User: The target is the longin domain of Arabidopsis thaliana vesicle-associated membrane protein 727: LIYSFVAKGTVVLAEHTPYSGNFSTIAVQCLQKLPTNSSKYTYSCDGHTFNFLVDNGFVFLVVADESTGRSVPFVFLERVKEDFKKRYEASIKNDERHPLADEDEDDDLFGDRFSVAYNLDREFGPIL

The starting binder is a nanobody: QVQLQESGGGLVQAGGSLRLSCTTSGFTSSLGYDSWFRQAPGEEREFVGAILVIFGTTDYADSVKGRFTISRDNAKNTFYLQMNSLKTEDTAVYYCAKTGPFGYGNKEEDYAYWGQGTQVTVSS

Predicted structure:
Amino acid sequence: LIYSFVAKGTVVLAEHTPYSGNFSTIAVQCLQKLPTNSSKYTYSCDGHTFNFLVDNGFVFLVVADESTGRSVPFVFLERVKEDFKKRYEASIKNDERHPLADEDEDDDLFGDRFSVAYNLDREFGPIL
Amino acid sequence: QVQLQESGGGLVQAGGSLRLSCTTSGFTSSLGYDSWFRQAPGEEREFVGAILVIFGTTDYADSVKGRFTISRDNAKNTFYLQMNSLKTEDTAVYYCAKTGPFGYGNKEEDYAYWGQGTQVTVSS
Repeated sequence: LIYSFVAKGTVVLAEHTPYSGNFSTIAVQCLQKLPTNSSKYTYSCDGHTFNFLVDNGFVFLVVADESTGRSVPFVFLERVKEDFKKRYEASIKNDERHPLADEDEDDDLFGDRFSVAYNLDREFGPIL
Repeated sequence: QVQLQESGGGLVQAGGSLRLSCTTSGFTSSLGYDSWFRQAPGEEREFVGAILVIFGTTDYADSVKGRFTISRDNAKNTFYLQMNSLKTEDTAVYYCAKTGPFGYGNKEEDYAYWGQGTQVTVSS
């Protein structure tokens, strides 16, 4: 696996790669072109796959060599998704309810975690 | 194996125009950049401009912005440098180059494939 990220919509929250390279430029532009009607996508280009798992407005991406096949990338993405949901369970529930919830100042402290690019990079980047 | 061949160099008067071509043979990835560099005598080779193949986005050195344009013809495996409003300081050997996948467009060390160079001379 070459590169991975987690995003909310089109805002990347955390990313990871063990390699040097310009992966994010290409991956972010792919993210901006995702259809809205499926939870799984694979885009193939020149010996690489860009694998997307979409859940509850969050997008989990991994880039792999095409020789890796498709099962390994999606096993990885399901694990990352489950780790993300466990770690940010309260923030995810708060974000879903924020427009209709009580205006509590403590809730406001968690309400913008997913709107700032790379805001989770230190916490979640190593897990990616 | 990938090979690049420049053509179209020559002598031109200041204010004139010239179009360079770079023909590619062999397989190359669309996940990288096609680029032009140049080197004047006694100077380091310098970045002129690049195009990210998959999306067609371009970037140029400040010294050539507005005068030089990179374009591609996918059917011919060829990319071009259109040089307008040429100046004597544009005199150099011009090289075409391609990165490997995921290379940065403005980093010379990311370029895996290079042409042999073509001389452009701008006379006053």

Where does it sit?

Expert: All structures and binding outcomes here are computed, not measured. Numbering runs sequentially along each chain, without an antibody scheme.

The binder's CDR1 loop meets target Asp46 and lays Leu31 against target Ile26, Cys45, His48 and Phe50. From CDR2, Phe55 rests on a target helix. From CDR3, Phe102 shares much of Leu31's patch, while Tyr104 reaches a target loop at Gly21 and Asn22.

User: Call the best binder so far the baseline. What is expected from mutating its serine 30 to arginine, threonine 57 to proline and lysine 107 to arginine?

Expert: Binding is likely improved, and this candidate becomes the baseline. Arg30 keeps serine's backbone hydrogen bond to target Asp46 but loses the side-chain one. Pro57 in CDR2 grazes target Gln29, and Arg107 in CDR3 makes no lasting contact. These contacts do not explain the gain.

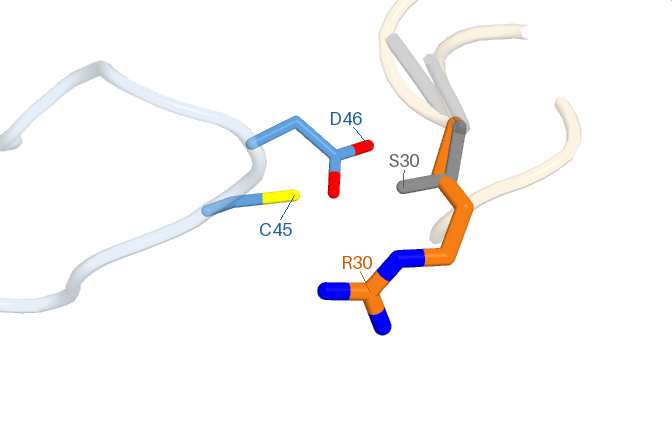
Serine 30 to arginine is shown near target Cys45 and Asp46, with the old side chain gray, the new one orange and target residues blue. Throughout, dashed lines are the polar contacts of just the one model drawn; a bond that most other predictions lack is treated as absent in the text.

User: Is tyrosine 104 to asparagine expected to weaken or strengthen the grip?

Expert: It weakens the predicted grip, so tyrosine stays. Tyr104 lies against target Gly21 and Asn22 and hydrogen-bonds to the Gly21 backbone. The shorter asparagine only brushes Asn22.

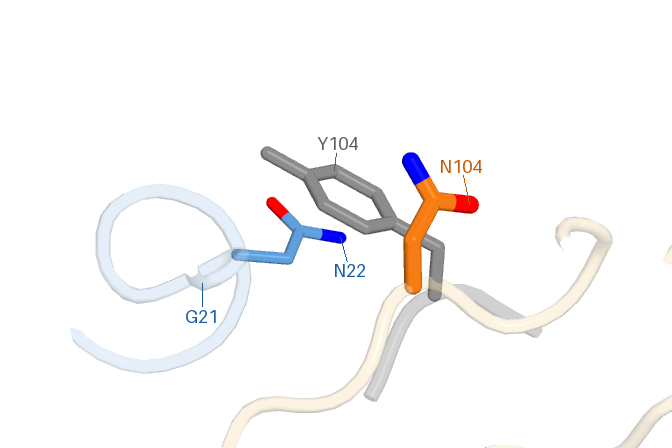
Tyrosine 104 to asparagine is shown beside target Gly21 and Asn22.

User: Which is predicted to bind more tightly, the baseline or a candidate with glycine 100 to arginine and glycine 105 to proline?

Expert: The candidate, by prediction, and both mutations carry forward. Neither CDR3 glycine holds a contact, whereas Arg100 lightly touches target Ser20 and Pro105 skims target Asn22. Replacing flexible glycines may steady the loop, but neither mutation can be credited alone.

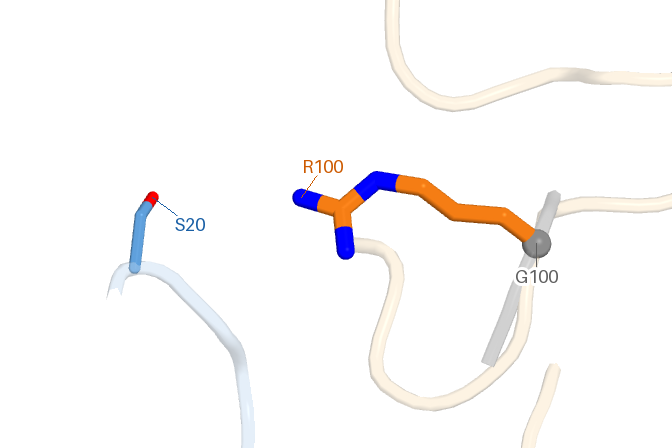
Glycine 100 to arginine is shown near target Ser20.

User: Is leucine 31 to tryptophan favourable?

Expert: Yes, it is predicted to be slightly favourable, and it joins the baseline. Trp31 keeps leucine's partners, reaches target Tyr43 and hydrogen-bonds to the backbone of target Cys45. Its broad ring and NH donor plausibly suit this largely hydrophobic patch. Binder Tyr33 also gains a hydrogen bond to target Asn22.

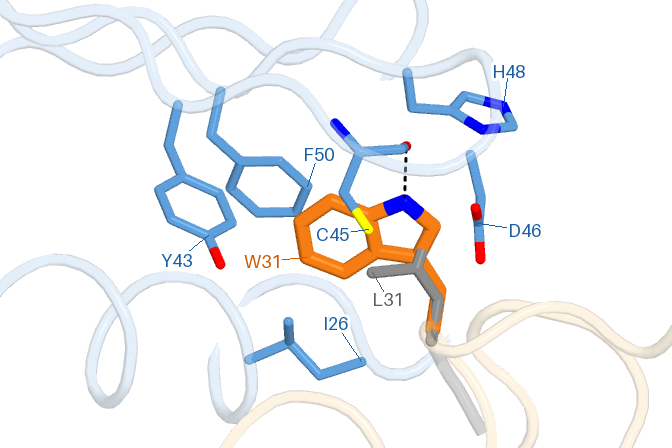
Leucine 31 to tryptophan is shown among target Ile26, Tyr43, Cys45, His48 and Phe50.

User: What is expected from threonine 28 to tyrosine with proline 105 to glutamine?

Expert: Binding is likely impaired, so neither is kept. Before and after, binder positions 28 and 105 only graze target Asp46 and Asn22, respectively. Binder Tyr33 loses its hydrogen bond to Asn22 while the Gly103 backbone gains one, leaving the cause unclear.

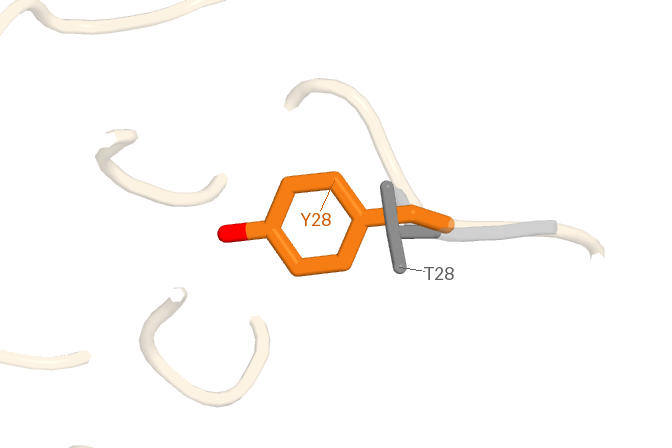
Threonine 28 to tyrosine is shown with no target residue close enough to draw.

User: Are tryptophan 31 to leucine, proline 57 to threonine and proline 105 to alanine expected to loosen or tighten the grip?

Expert: Neither: the modelled grip is essentially unchanged, and the baseline stays. Leu31 gives up target Tyr43 and the Cys45 hydrogen bond but covers the remaining patch, which may suffice here. Thr57 eases off target Gln29, and Ala105 loses a marginal contact.

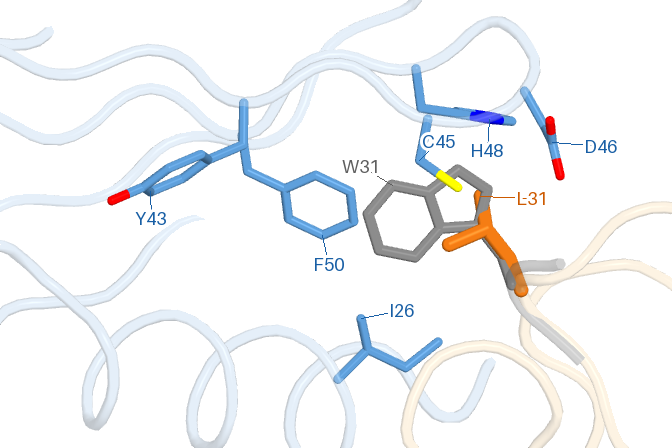
Tryptophan 31 to leucine is shown among target Ile26, Tyr43, Cys45, His48 and Phe50.

User: Compare phenylalanine 27 to histidine plus tryptophan 31 to threonine with the baseline. Which is expected to bind more tightly?

Expert: The baseline is predicted to, and it stays. His27 loses phenylalanine's contact with target Asp46. Thr31 hydrogen-bonds to Asp46 but no longer reaches target Tyr43, His48 or Phe50, suggesting that the new polar contacts cannot replace the lost packing.

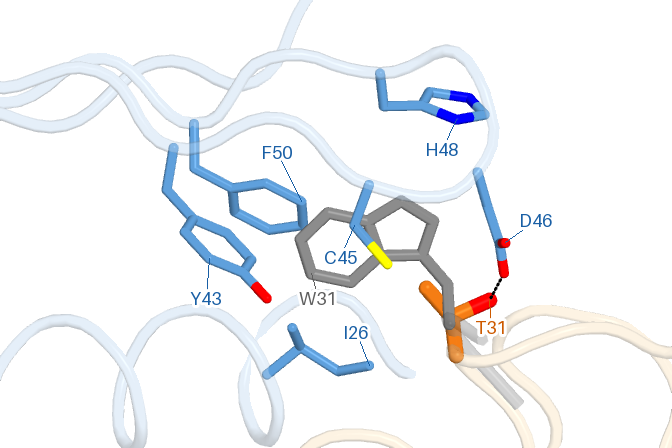
Tryptophan 31 to threonine is shown among target Tyr43, Asp46, His48 and Phe50.

User: Is tyrosine 104 to threonine a favourable change?

Expert: No, it is computed to be unfavourable and is dropped. The small threonine loses the packing and hydrogen bond at target Gly21 and scarcely reaches Asn22.

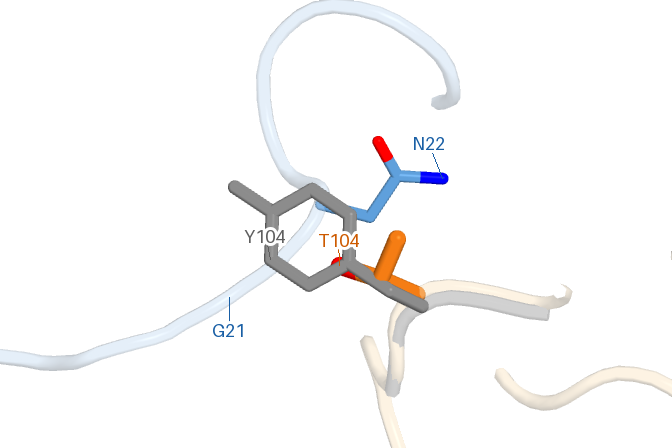
Tyrosine 104 to threonine is shown beside target Gly21 and Asn22.

User: Give the expected outcome of arginine 30 to lysine, arginine 100 to lysine and glycine 103 to histidine.

Expert: Binding is likely much impaired, and none is kept. In the current baseline, Arg30 forms a salt bridge with target Asp46, Arg100 hydrogen-bonds to target Ser20, and Gly103 skims target Asn22. The candidate cannot be placed reliably, so its contacts are unknown. Histidine might crowd CDR3, but its effect is not isolated.

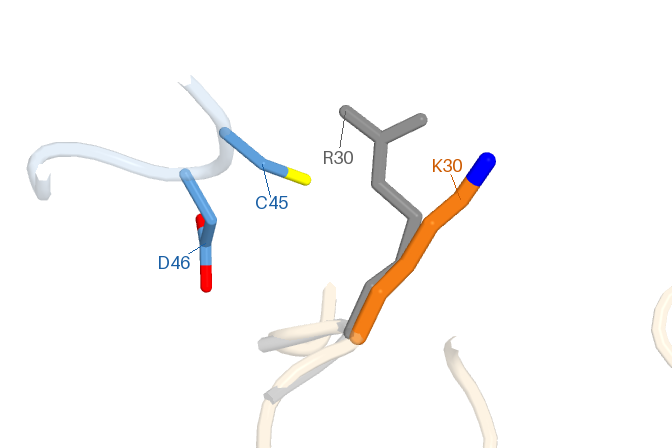
Arginine 30 to lysine is shown near target Cys45 and Asp46.

User: Do arginine 30 to serine, tryptophan 31 to leucine and arginine 100 to glycine weaken or strengthen the modelled grip?

Expert: They weaken it in the prediction, so the baseline holds. Ser30 hydrogen-bonds to target Asp46 but cannot pair with its charge, Leu31 loses target Tyr43 and the Cys45 hydrogen bond, and Gly100 releases target Ser20. These losses may add up.

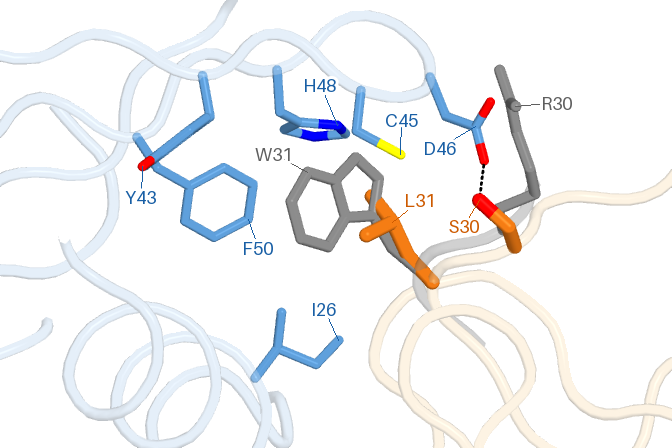
Tryptophan 31 to leucine and arginine 30 to serine are shown near target Ile26, Tyr43, Cys45 and Asp46.

User: Which is computed to bind more tightly, the baseline or a candidate with threonine 28 to lysine, tryptophan 31 to phenylalanine and phenylalanine 55 to glutamine?

Expert: The baseline, by a wide predicted margin, so it stays. Binder Thr28 is peripheral, but Trp31 covers the hydrophobic patch and Phe55 lies against target Gln29, Cys30, Lys33 and Tyr43. Losing nonpolar surface at both could be costly, though the candidate's position is too uncertain to tell.

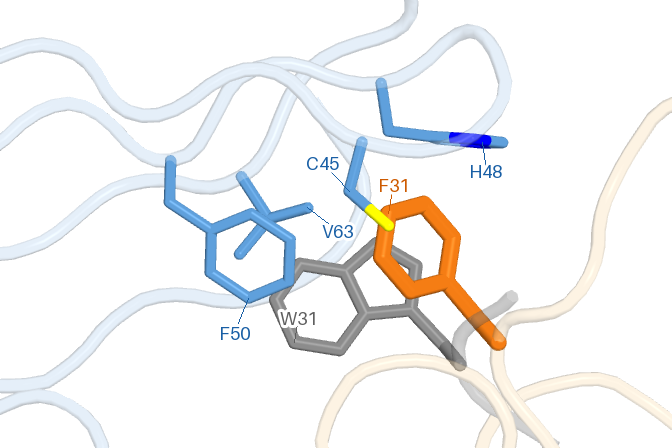
Tryptophan 31 to phenylalanine is shown near target Cys45, His48, Phe50 and Val63, with the old binder laid onto the new pose.

User: Are tryptophan 31 to histidine, isoleucine 54 to phenylalanine and tyrosine 104 to serine favourable together?

Expert: No, they are predicted to be strongly unfavourable and are dropped. Binder Ile54 in CDR2 normally rests against target Tyr43 and Cys45, as Trp31 does. Altering both while removing the Tyr104 ring may disrupt the fit, but no dependable model of the complex emerges.

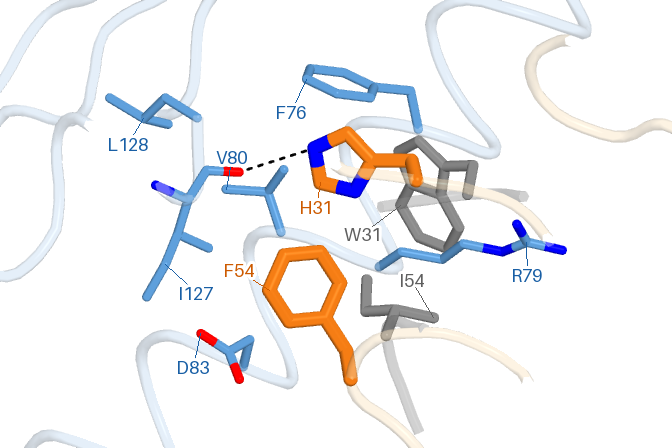
Tryptophan 31 to histidine and isoleucine 54 to phenylalanine are shown near target Phe76, Arg79, Val80 and Asp83, with the old binder laid onto the new pose.

User: What is expected from tryptophan 31 to leucine with asparagine 106 to glycine?

Expert: Binding is likely impaired, so neither is kept. Leu31 again loses target Tyr43 and the Cys45 hydrogen bond. Binder position 106 makes no stable contact either way, though glycine might loosen CDR3.

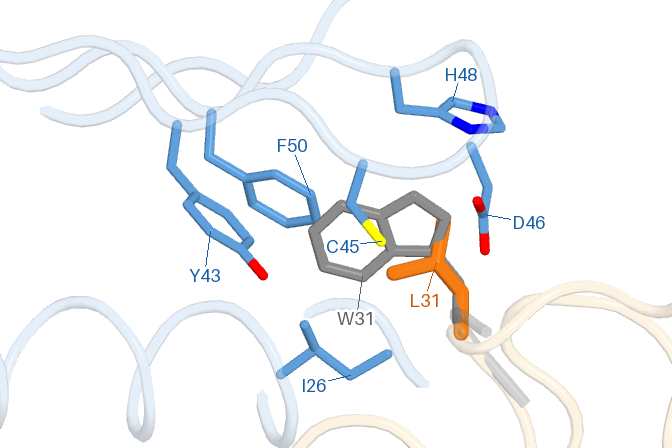
Tryptophan 31 to leucine is shown among target Ile26, Tyr43, Cys45, His48 and Phe50.

User: Is tyrosine 104 to glutamine expected to loosen or tighten the grip?

Expert: It greatly loosens the predicted grip, so tyrosine stays. Gln104 still lies against target Asn22 but loses Gly21, including the hydrogen bond. Asparagine and threonine lose that too, so it does not explain the size of this drop.

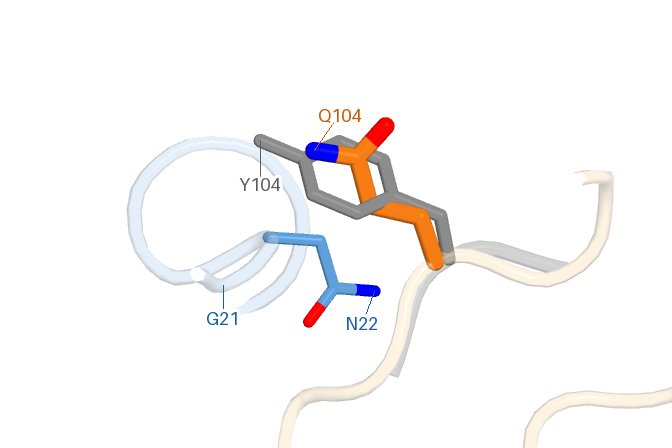
Tyrosine 104 to glutamine is shown beside target Gly21 and Asn22.

User: Apply tyrosine 104 to asparagine to the current baseline. Which version is expected to bind more tightly?

Expert: Neither; the predictions look equivalent, and the baseline stays. Asn104 again loses target Gly21 and only brushes Asn22, yet without the earlier penalty. The intervening mutations may cushion the loss, but the contacts do not settle this.

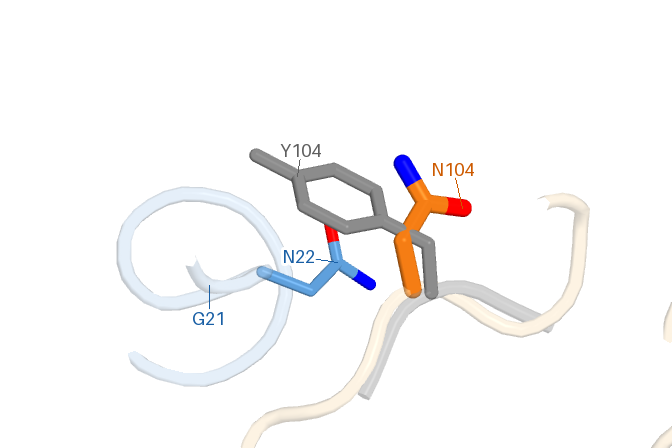
Tyrosine 104 to asparagine is shown beside target Gly21 and Asn22.

User: Is it favourable to combine arginine 30 to isoleucine, tyrosine 33 to glutamate and phenylalanine 102 to glutamine?

Expert: No, predicted binding is far worse, and none is kept. Baseline Phe102 nestles against target Phe23, Ile26, His48 and Phe50, while its backbone and Tyr33 hydrogen-bond to target Asn22. Polar glutamine probably suits that patch poorly, and isoleucine cannot form Arg30's salt bridge, but the candidate has no trustworthy placement to confirm either explanation.

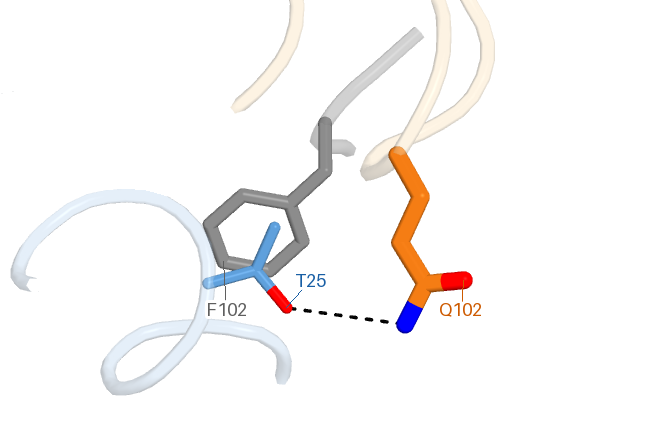
Phenylalanine 102 to glutamine is shown near target Thr25, with the old binder laid onto the new pose.

User: Give the expected outcome of arginine 30 to lysine alone.

Expert: Binding is likely comparable, and arginine stays. Lys30 keeps the packing against target Cys45 and Asp46 and the backbone hydrogen bond, but not the salt bridge, which therefore seems dispensable. The earlier large drop with this mutation probably involves the changes at binder positions 100 or 103.

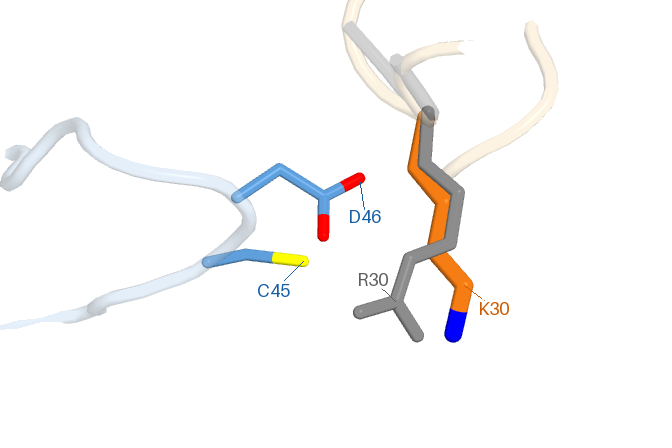
Arginine 30 to lysine is shown near target Cys45 and Asp46.

User: Are phenylalanine 27 to tyrosine, phenylalanine 55 to tyrosine and arginine 107 to histidine predicted to weaken or strengthen the grip?

Expert: They sharply weaken the modelled grip and are dropped. In the baseline, Phe27 meets target Asp46, Phe55 lies against the helix, and Arg107 grazes target Ser20. An added hydroxyl may fit poorly, but the new contacts are too uncertain to blame any one mutation.

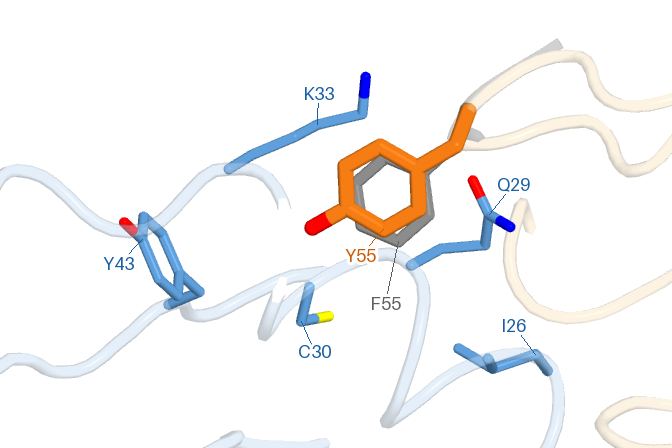
Phenylalanine 55 to tyrosine is shown among target Ile26, Gln29, Cys30, Lys33 and Tyr43.

User: Which design is best overall?

Expert: The baseline carrying Arg30, Trp31, Pro57, Arg100, Pro105 and Arg107. It is predicted to bind far better than the start, with moderate confidence in its interface. Its sequence is: QVQLQESGGGLVQAGGSLRLSCTTSGFTSRWGYDSWFRQAPGEEREFVGAILVIFGPTDYADSVKGRFTISRDNAKNTFYLQMNSLKTEDTAVYYCAKTRPFGYPNREEDYAYWGQGTQVTVSS

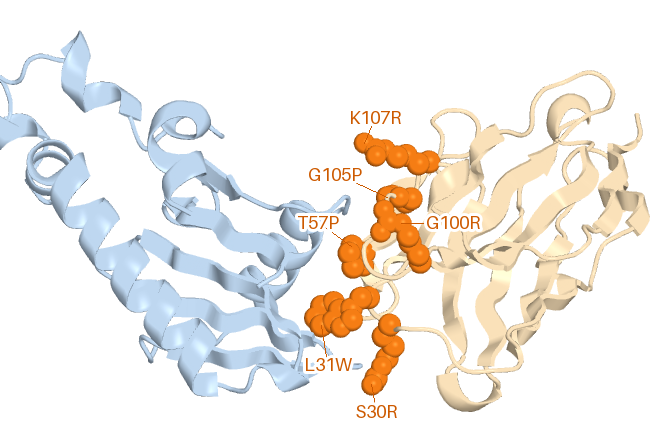
The whole complex is shown with the target pale blue, the binder pale orange and side chains that differ from the start as orange spheres.

User: What does this target want from a binder?

Expert: The predictions favour hydrophobic cover over target Ile26, Tyr43, Cys45, His48 and Phe50, supplied by binder Trp31, Ile54 and Phe102, with Leu52 and Phe55 along the helix. At position 31, tryptophan has only a slight edge over leucine.

Around that core, they favour binder Phe27 and either arginine or lysine at 30 beside target Asp46, and binder Arg100 with Pro105, supported as a pair, near target Ser20 and Asn22. Tyrosine is the safest choice at binder position 104: threonine and especially glutamine fare worse, while asparagine is tolerated in only one background.

They disfavour combinations that put small or polar residues in the core, or that replace binder Phe55 or Gly103, although those warnings all rest on grouped mutations.